Target, an SMI1/KNR4 family protein from Myxococcus (possibly a single domain of it): MRILDVVEAINQLASGKGLSPLTVGPAFGVNEIEAIEASLGALLPSELFDFLSRFGRVDAWGVAATFDLHSLVAESKSLTRTLTSSPRFRPQKYPFLAPLHSGDAVAVIVGTTDAASVGYSFVIANKTRRENSAFWFFWRDEYQFEQVADNVTDWLDSFLGYALAYAIQHSKESSP

Starting design, a 69-residue minibinder: MSRRERKRAGIRLMGEILADLLRRKRRGEPVPEIALEVTDSGAFRISGEPPPRYLEAARRHNEAYERAR

The site was a largely helical face of the target, with small and nonpolar residues (A9, I10, G161, L164, A165, I168) flanked by acidic groups (D141 and E142 on one side, D154 and D157 on the other). The binder's first helix lay across it, with I11, M14, L18 and L22 packed against the target and K7, R8, R12 and R26 forming salt bridges. All structures and binding outcomes here were predicted, with no affinity measurements behind them. Every swap was made in the binder, and each variant was compared with its parent, the best design up to that point.

For I11L/R12E/R26L, the predicted effect was strongly negative, and no reliable complex was obtained. In the parent, I11 had packed against the target's A165, Y166 and Q169, R12 had paired with its E142, and R26 with its D154 and D157. Removing two positive charges from an acidic site was a plausible cause, although the three swaps could not be separated.

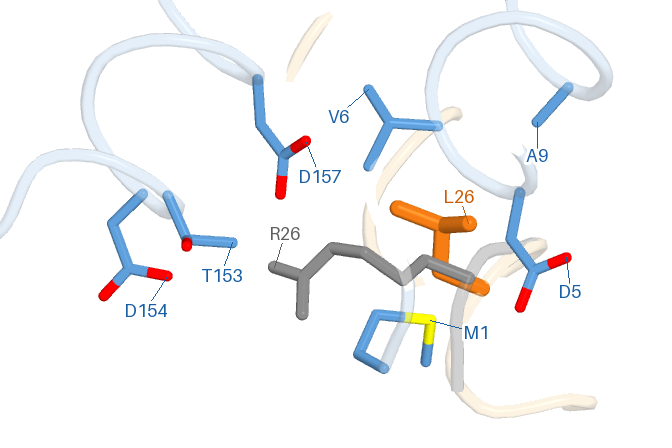
R26L is shown near target residues V6, T153, D154 and D157, with the old side chain in gray, the new one in orange and the target's residues in blue. Each close-up shows one of several predicted models, with close polar atoms joined by dashes; some don't hold up in repeat predictions, and the text doesn't count them.

K7R/I11R/R23N was predicted to be highly deleterious, again without a dependable binding mode. K7 had formed a salt bridge with the target's E173, and R23 had rested on its D157. K7R conserved charge, whereas R23N removed one and I11R put a long cation where a compact hydrophobic group had been. Any of these might have contributed.

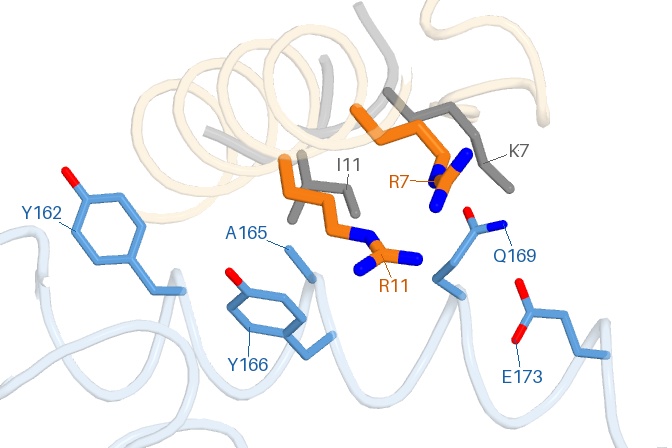
I11R and K7R are shown with target residues A165, Y166, Q169 and E173.

With I11L/L18Y/H61F, computed binding went up. Y18 kept the leucine's contacts with the target's G161, L164 and A165 and also reached I168, as might be expected of a broad ring lying over small residues. L11 touched the target's Y162 in place of A165, while position 61, in the second helix, made no lasting contact before or after. Elsewhere, the target's E142 switched partners from R12 to R8, its D141 gained a salt bridge to R4, and the backbone hydrogen bond from binder V38 moved from K172 to Q169. No single swap could be credited, and all three passed into the new parent.

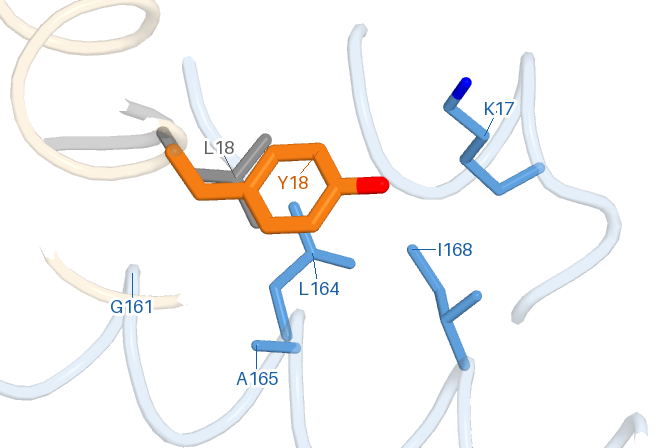
L18Y is shown with target residues G161, L164, A165 and I168.

Predicted binding was much weaker for R8N/Y18L/A19N, which could not be placed on the target with confidence. R8N removed the charge that had paired with the target's D141 and E142, Y18L gave up the ring, and A19N put a larger, polar group against its S158. Leucine at 18 had supported a complex in the starting design, so that reversion alone seemed an incomplete explanation.

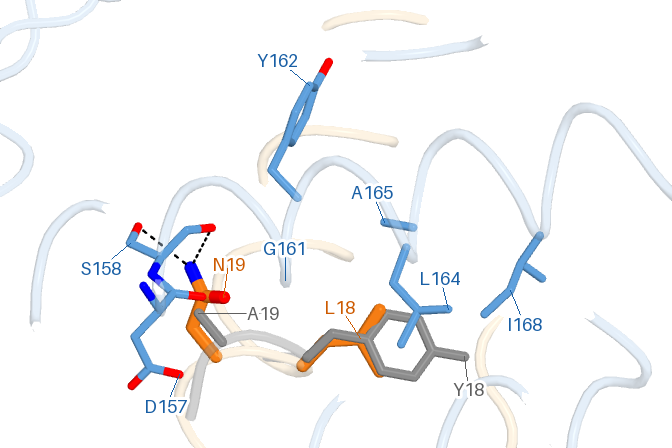
Y18L and A19N are shown with target residues S158, G161, L164, A165 and I168.

L21I/P52E was expected to enhance affinity. L21 had only grazed the target's L13, whereas I21 packed against it, suggesting that the β-branched shape fitted this hydrophobic contact better. Position 52, in the second helix, had no steady contact as either residue, though an indirect effect could not be excluded. The salt bridge from R4 to the target's D141 disappeared. Both swaps were carried forward.

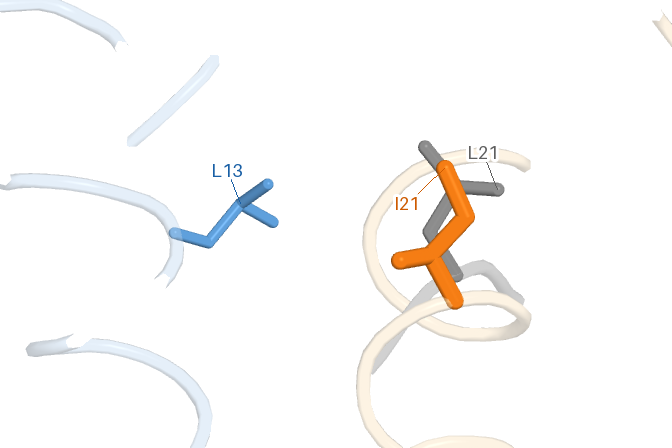
L21I is shown with target residue L13.

Computed binding dropped sharply with R12E/K25Y. In this parent, R12 lay on the target's W139 and paired with its E146, but E12 merely brushed Y162. K25 had packed on the target's A9 and Q12 and hydrogen-bonded to the latter, while Y25 rested on D5 and A9 without that bond. The binder also lost the bridge from R8 to D141 and the backbone bond from V38 to Q169, so polar contacts gave way along much of the interface.

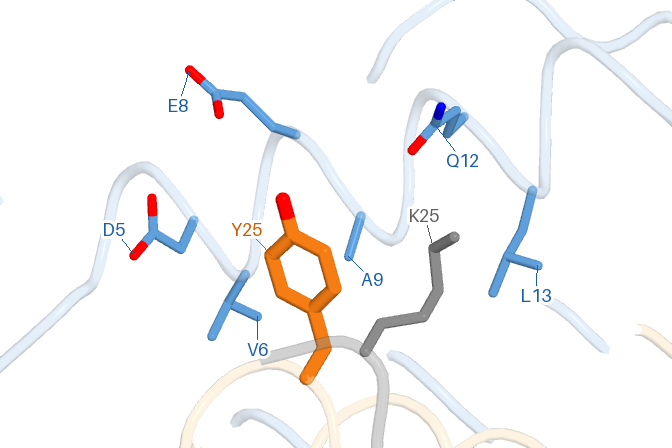
K25Y is shown with target residues D5, A9 and Q12.

The predicted effect of R8L/R12E was also strongly negative, and the modelled complex was too uncertain to interpret. These arginines, one helical turn apart, had paired with the target's D141 and E146. Neutralizing one and reversing the other probably left this part of the helix poorly matched to the acidic patch.

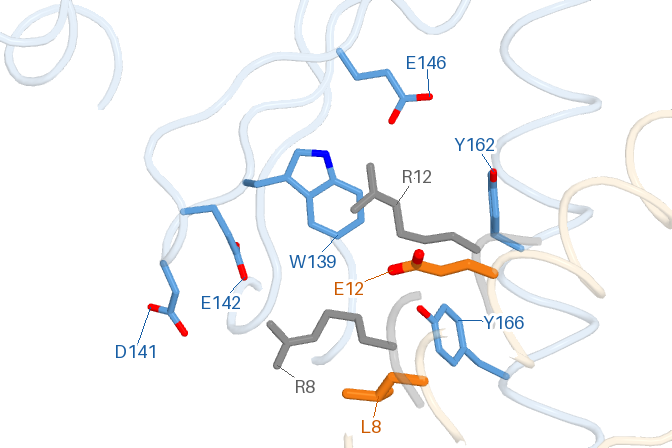
R12E and R8L are shown with target residues W139, D141, E142 and E146.

R12E alone was expected to reduce affinity greatly. The glutamate still packed on the target's W139, and now on Y162, but the salt bridge to E146 was gone, as was that between binder R8 and target D141. Packing therefore seemed insufficient here, with the nearby carboxylates favoring a positive charge. This swap could have accounted for much of the decline in the earlier variants containing it, leaving their other swaps unresolved.

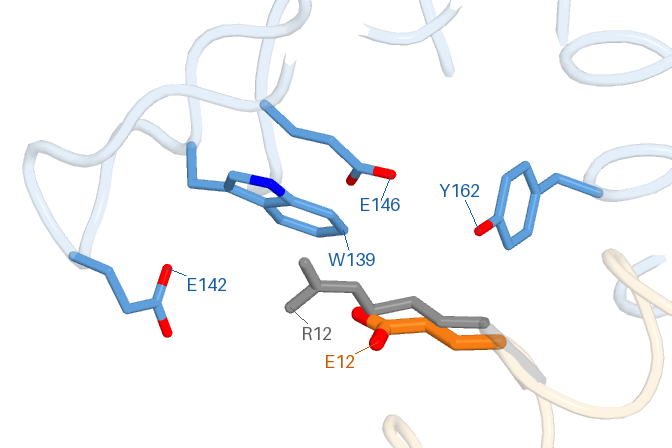
R12E is shown with target residues W139, E142, E146 and Y162.

Y18I/E37K made predicted binding far weaker. I18 still touched the target's G161, L164 and A165 but fell short of I168. E37, in the binder's first strand, had lightly contacted the target's K172, whereas K37 had no stable partner, perhaps through like-charge repulsion. R8 gained packing on the target's E142, but R23 and K25 stopped packing on D157 and Q12. Either the shorter side chain or the charge reversal could have been responsible.

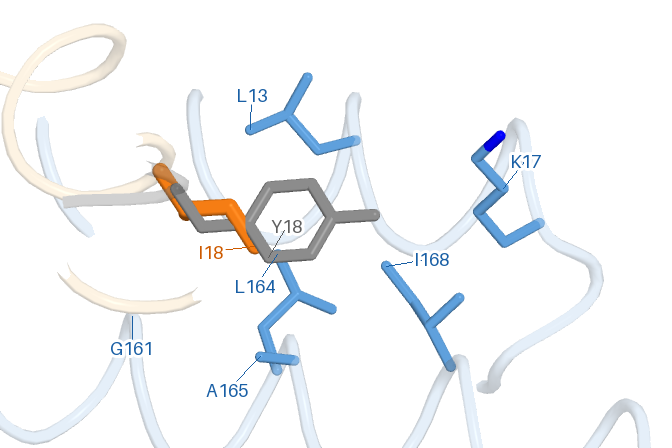
Y18I is shown with target residues G161, L164, A165 and I168.

M14F/Y18M/R26E was predicted to be severely deleterious, and the binder shifted on the target. F14 lay on the target's G161 instead of A165 and I168, and M18 moved to A9 and D157. E26 lost the arginine's salt bridges to D154 and D157 and only skimmed the target's R2. L11 left A165 and Y166, and R12 lost E146. A carboxylate facing aspartates might have driven the displacement, as might the reshaped hydrophobic contacts.

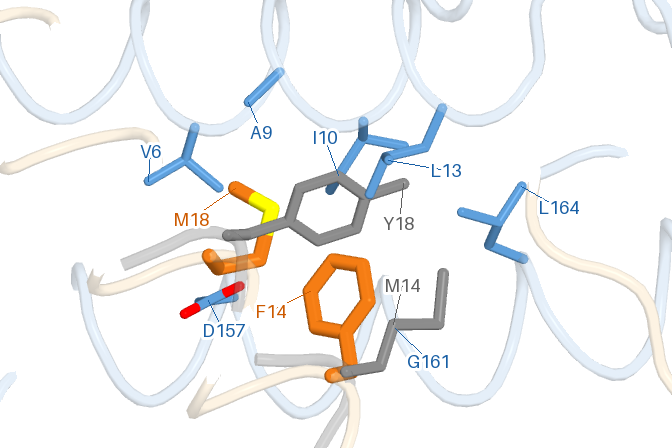
Y18M and M14F are shown with target residues A9, D157, G161 and L164, with the parent superimposed on the variant's pose.

For Y18E/A35R, computed binding went down steeply. Of the target residues the tyrosine had covered, E18 retained only G161, consistent with a short, charged side chain suiting that nonpolar surface poorly. A35 had been in marginal contact with the target's K17, and R35 found no steady partner. R23 gained a hydrogen bond to the target's S158 and K25 reached its L13, while L11 lost A165.

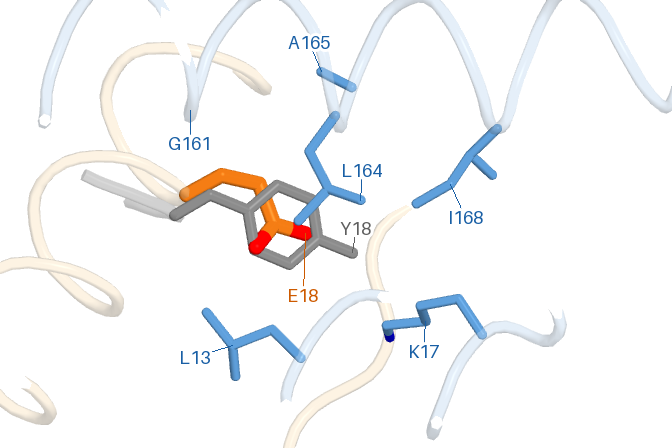
Y18E is shown with target residues G161, L164, A165 and I168.

M14W/E37H had a large negative predicted effect. Methionine had packed on the target's A165 and I168, but the bigger tryptophan hardly touched A165, suggesting that a rigid indole could not settle where the flexible chain had. H37 lost the light contact with the target's K172. New salt bridges (binder R4 to D141, R27 to D154) came with the loss of the V38 backbone bond and of packing by R23 and K25. The contribution of each swap remained uncertain.

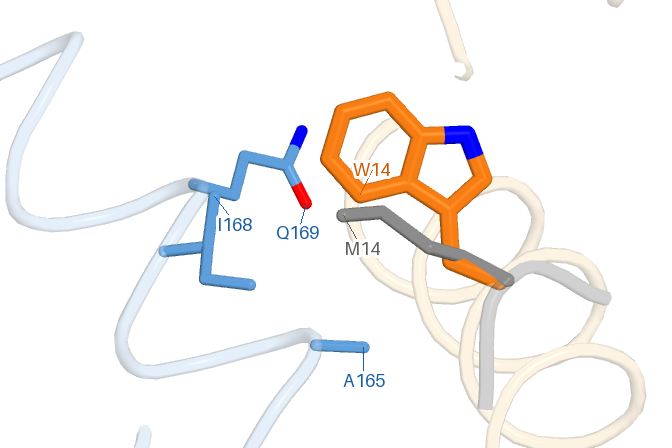
M14W is shown with target residues A165, I168 and Q169.

The single swap L11E was predicted to be beneficial. Leucine had packed on the target's Y162, A165, Y166 and Q169. Glutamate kept only Q169 of these but formed a hydrogen bond to H170, and binder M14 gained packing on Q169. Although position 11 had looked like a hydrophobic anchor, it lay within reach of polar groups, and the specific bond apparently outweighed the lost packing. This variant became the parent.

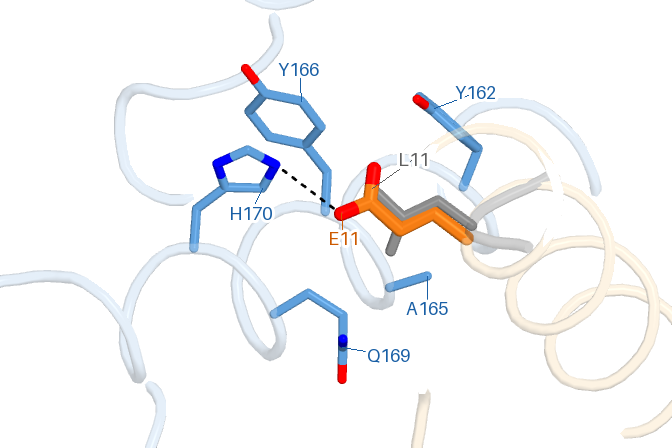
L11E is shown with target residues Y162, A165, Y166, Q169 and H170.

Predicted binding was much weaker with E11L/K25A/S47V. Leucine recovered its earlier packing but gave up the hydrogen bond to the target's H170. A25 scarcely reached the target's A9 and lost the lysine's bond to Q12, while position 47, in the second strand, made no steady contact either way. M14 also withdrew from I168 and Q169, and the V38 backbone bond was lost. Undoing L11E presumably explained part of the decline, and shortening K25 may have added to it.

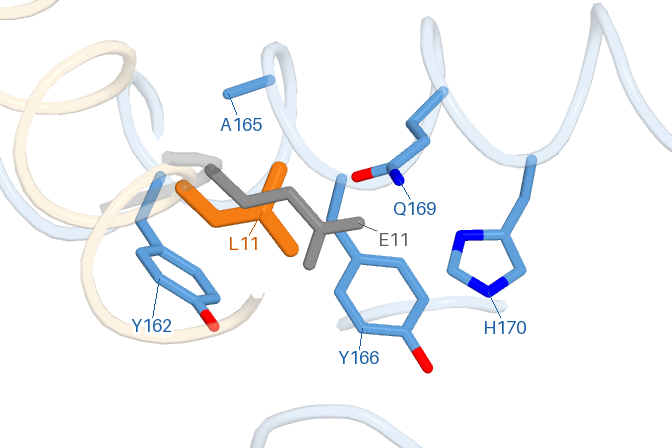
E11L is shown with target residues Y162, A165, Y166, Q169 and H170.

M14K was expected to reduce affinity drastically, and it yielded no credible complex. Methionine had lain against the target's A165, I168 and Q169. Lysine is similarly long and flexible, so the likely problem was its charge, placed on a mostly nonpolar patch with no acidic partner among those residues.

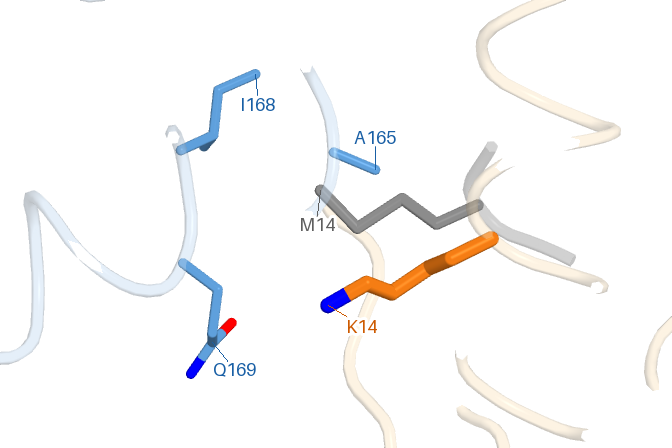
M14K is shown with target residues A165, I168 and Q169.

Computed binding fell heavily with Y18A, and the binder's placement became uncertain. In this parent, the tyrosine spanned the target's L13, K17, G161, L164, A165 and I168, an area that a methyl group could not cover. This lone swap supported the inference from the leucine, isoleucine, methionine and glutamate variants that the ring's breadth mattered.

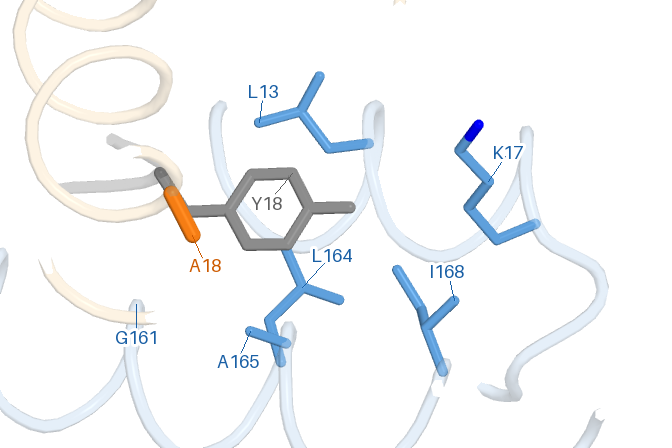
Y18A is shown with target residues L13, K17, G161, L164, A165 and I168.

G15L/L22Y/K25F was predicted to be strongly deleterious, with no trustworthy bound structure. G15 had sat close to the target's G161, Y162 and A165, and L22 had packed on its A9, I10, L13 and D157. Larger side chains at either position may have held the helix away from the surface, and F25 could not have replaced the lysine's hydrogen bond to the target's Q12. The individual effects were not resolved.

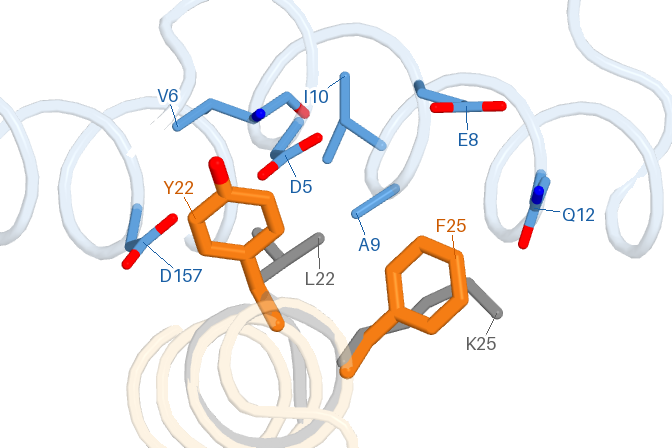
L22Y and K25F are shown with target residues A9, I10, Q12 and D157, with the variant superimposed on the parent's pose.

The best design overall was the L11E variant, which differed from the start by I11E/L18Y/L21I/P52E/H61F. Its predicted binding was far stronger than that of the starting design, and its interface was modelled with confidence.

Final sequence: MSRRERKRAGERLMGEIYADILRRKRRGEPVPEIALEVTDSGAFRISGEPPERYLEAARRFNEAYERAR

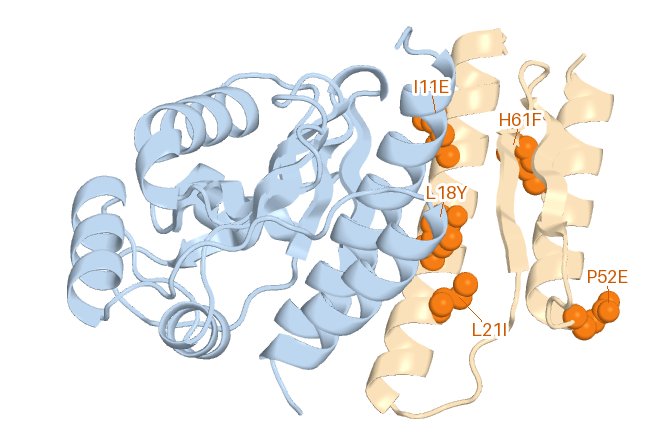
The whole final complex is shown with the target in pale blue, the binder in pale orange and the side chains that differ from the start as orange spheres.

Taken together, the predictions favored a helix with a closely fitted nonpolar center and charged or polar partners around it. Single swaps gave the clearest guidance: a broad tyrosine at binder position 18 over the target's G161, L164, A165 and I168; an uncharged methionine at 14 against A165, I168 and Q169; arginine at 12 beside W139 and E146; and glutamate at 11 to hydrogen-bond with H170.

Support for the other positions came only from contacts and combined swaps. On that basis, the predictions favored aliphatic I21 and L22 near the target's L13, small residues at 15 and 19, and K25 reaching the target's Q12. They also favored positive charges at 7, 8 and 26, facing the target's E173, E142 and D154/D157, and an acidic residue at 37 opposite its K172, next to the backbone bond from binder V38 to Q169. The changes most clearly disfavored were reversing the charge at 12, introducing a positive charge at 14 and truncating 18. Bulky rings at 14, 22 or 25 and loss of the arginine at 8 or 26 appeared only in variants with much weaker predicted binding, although none was examined alone.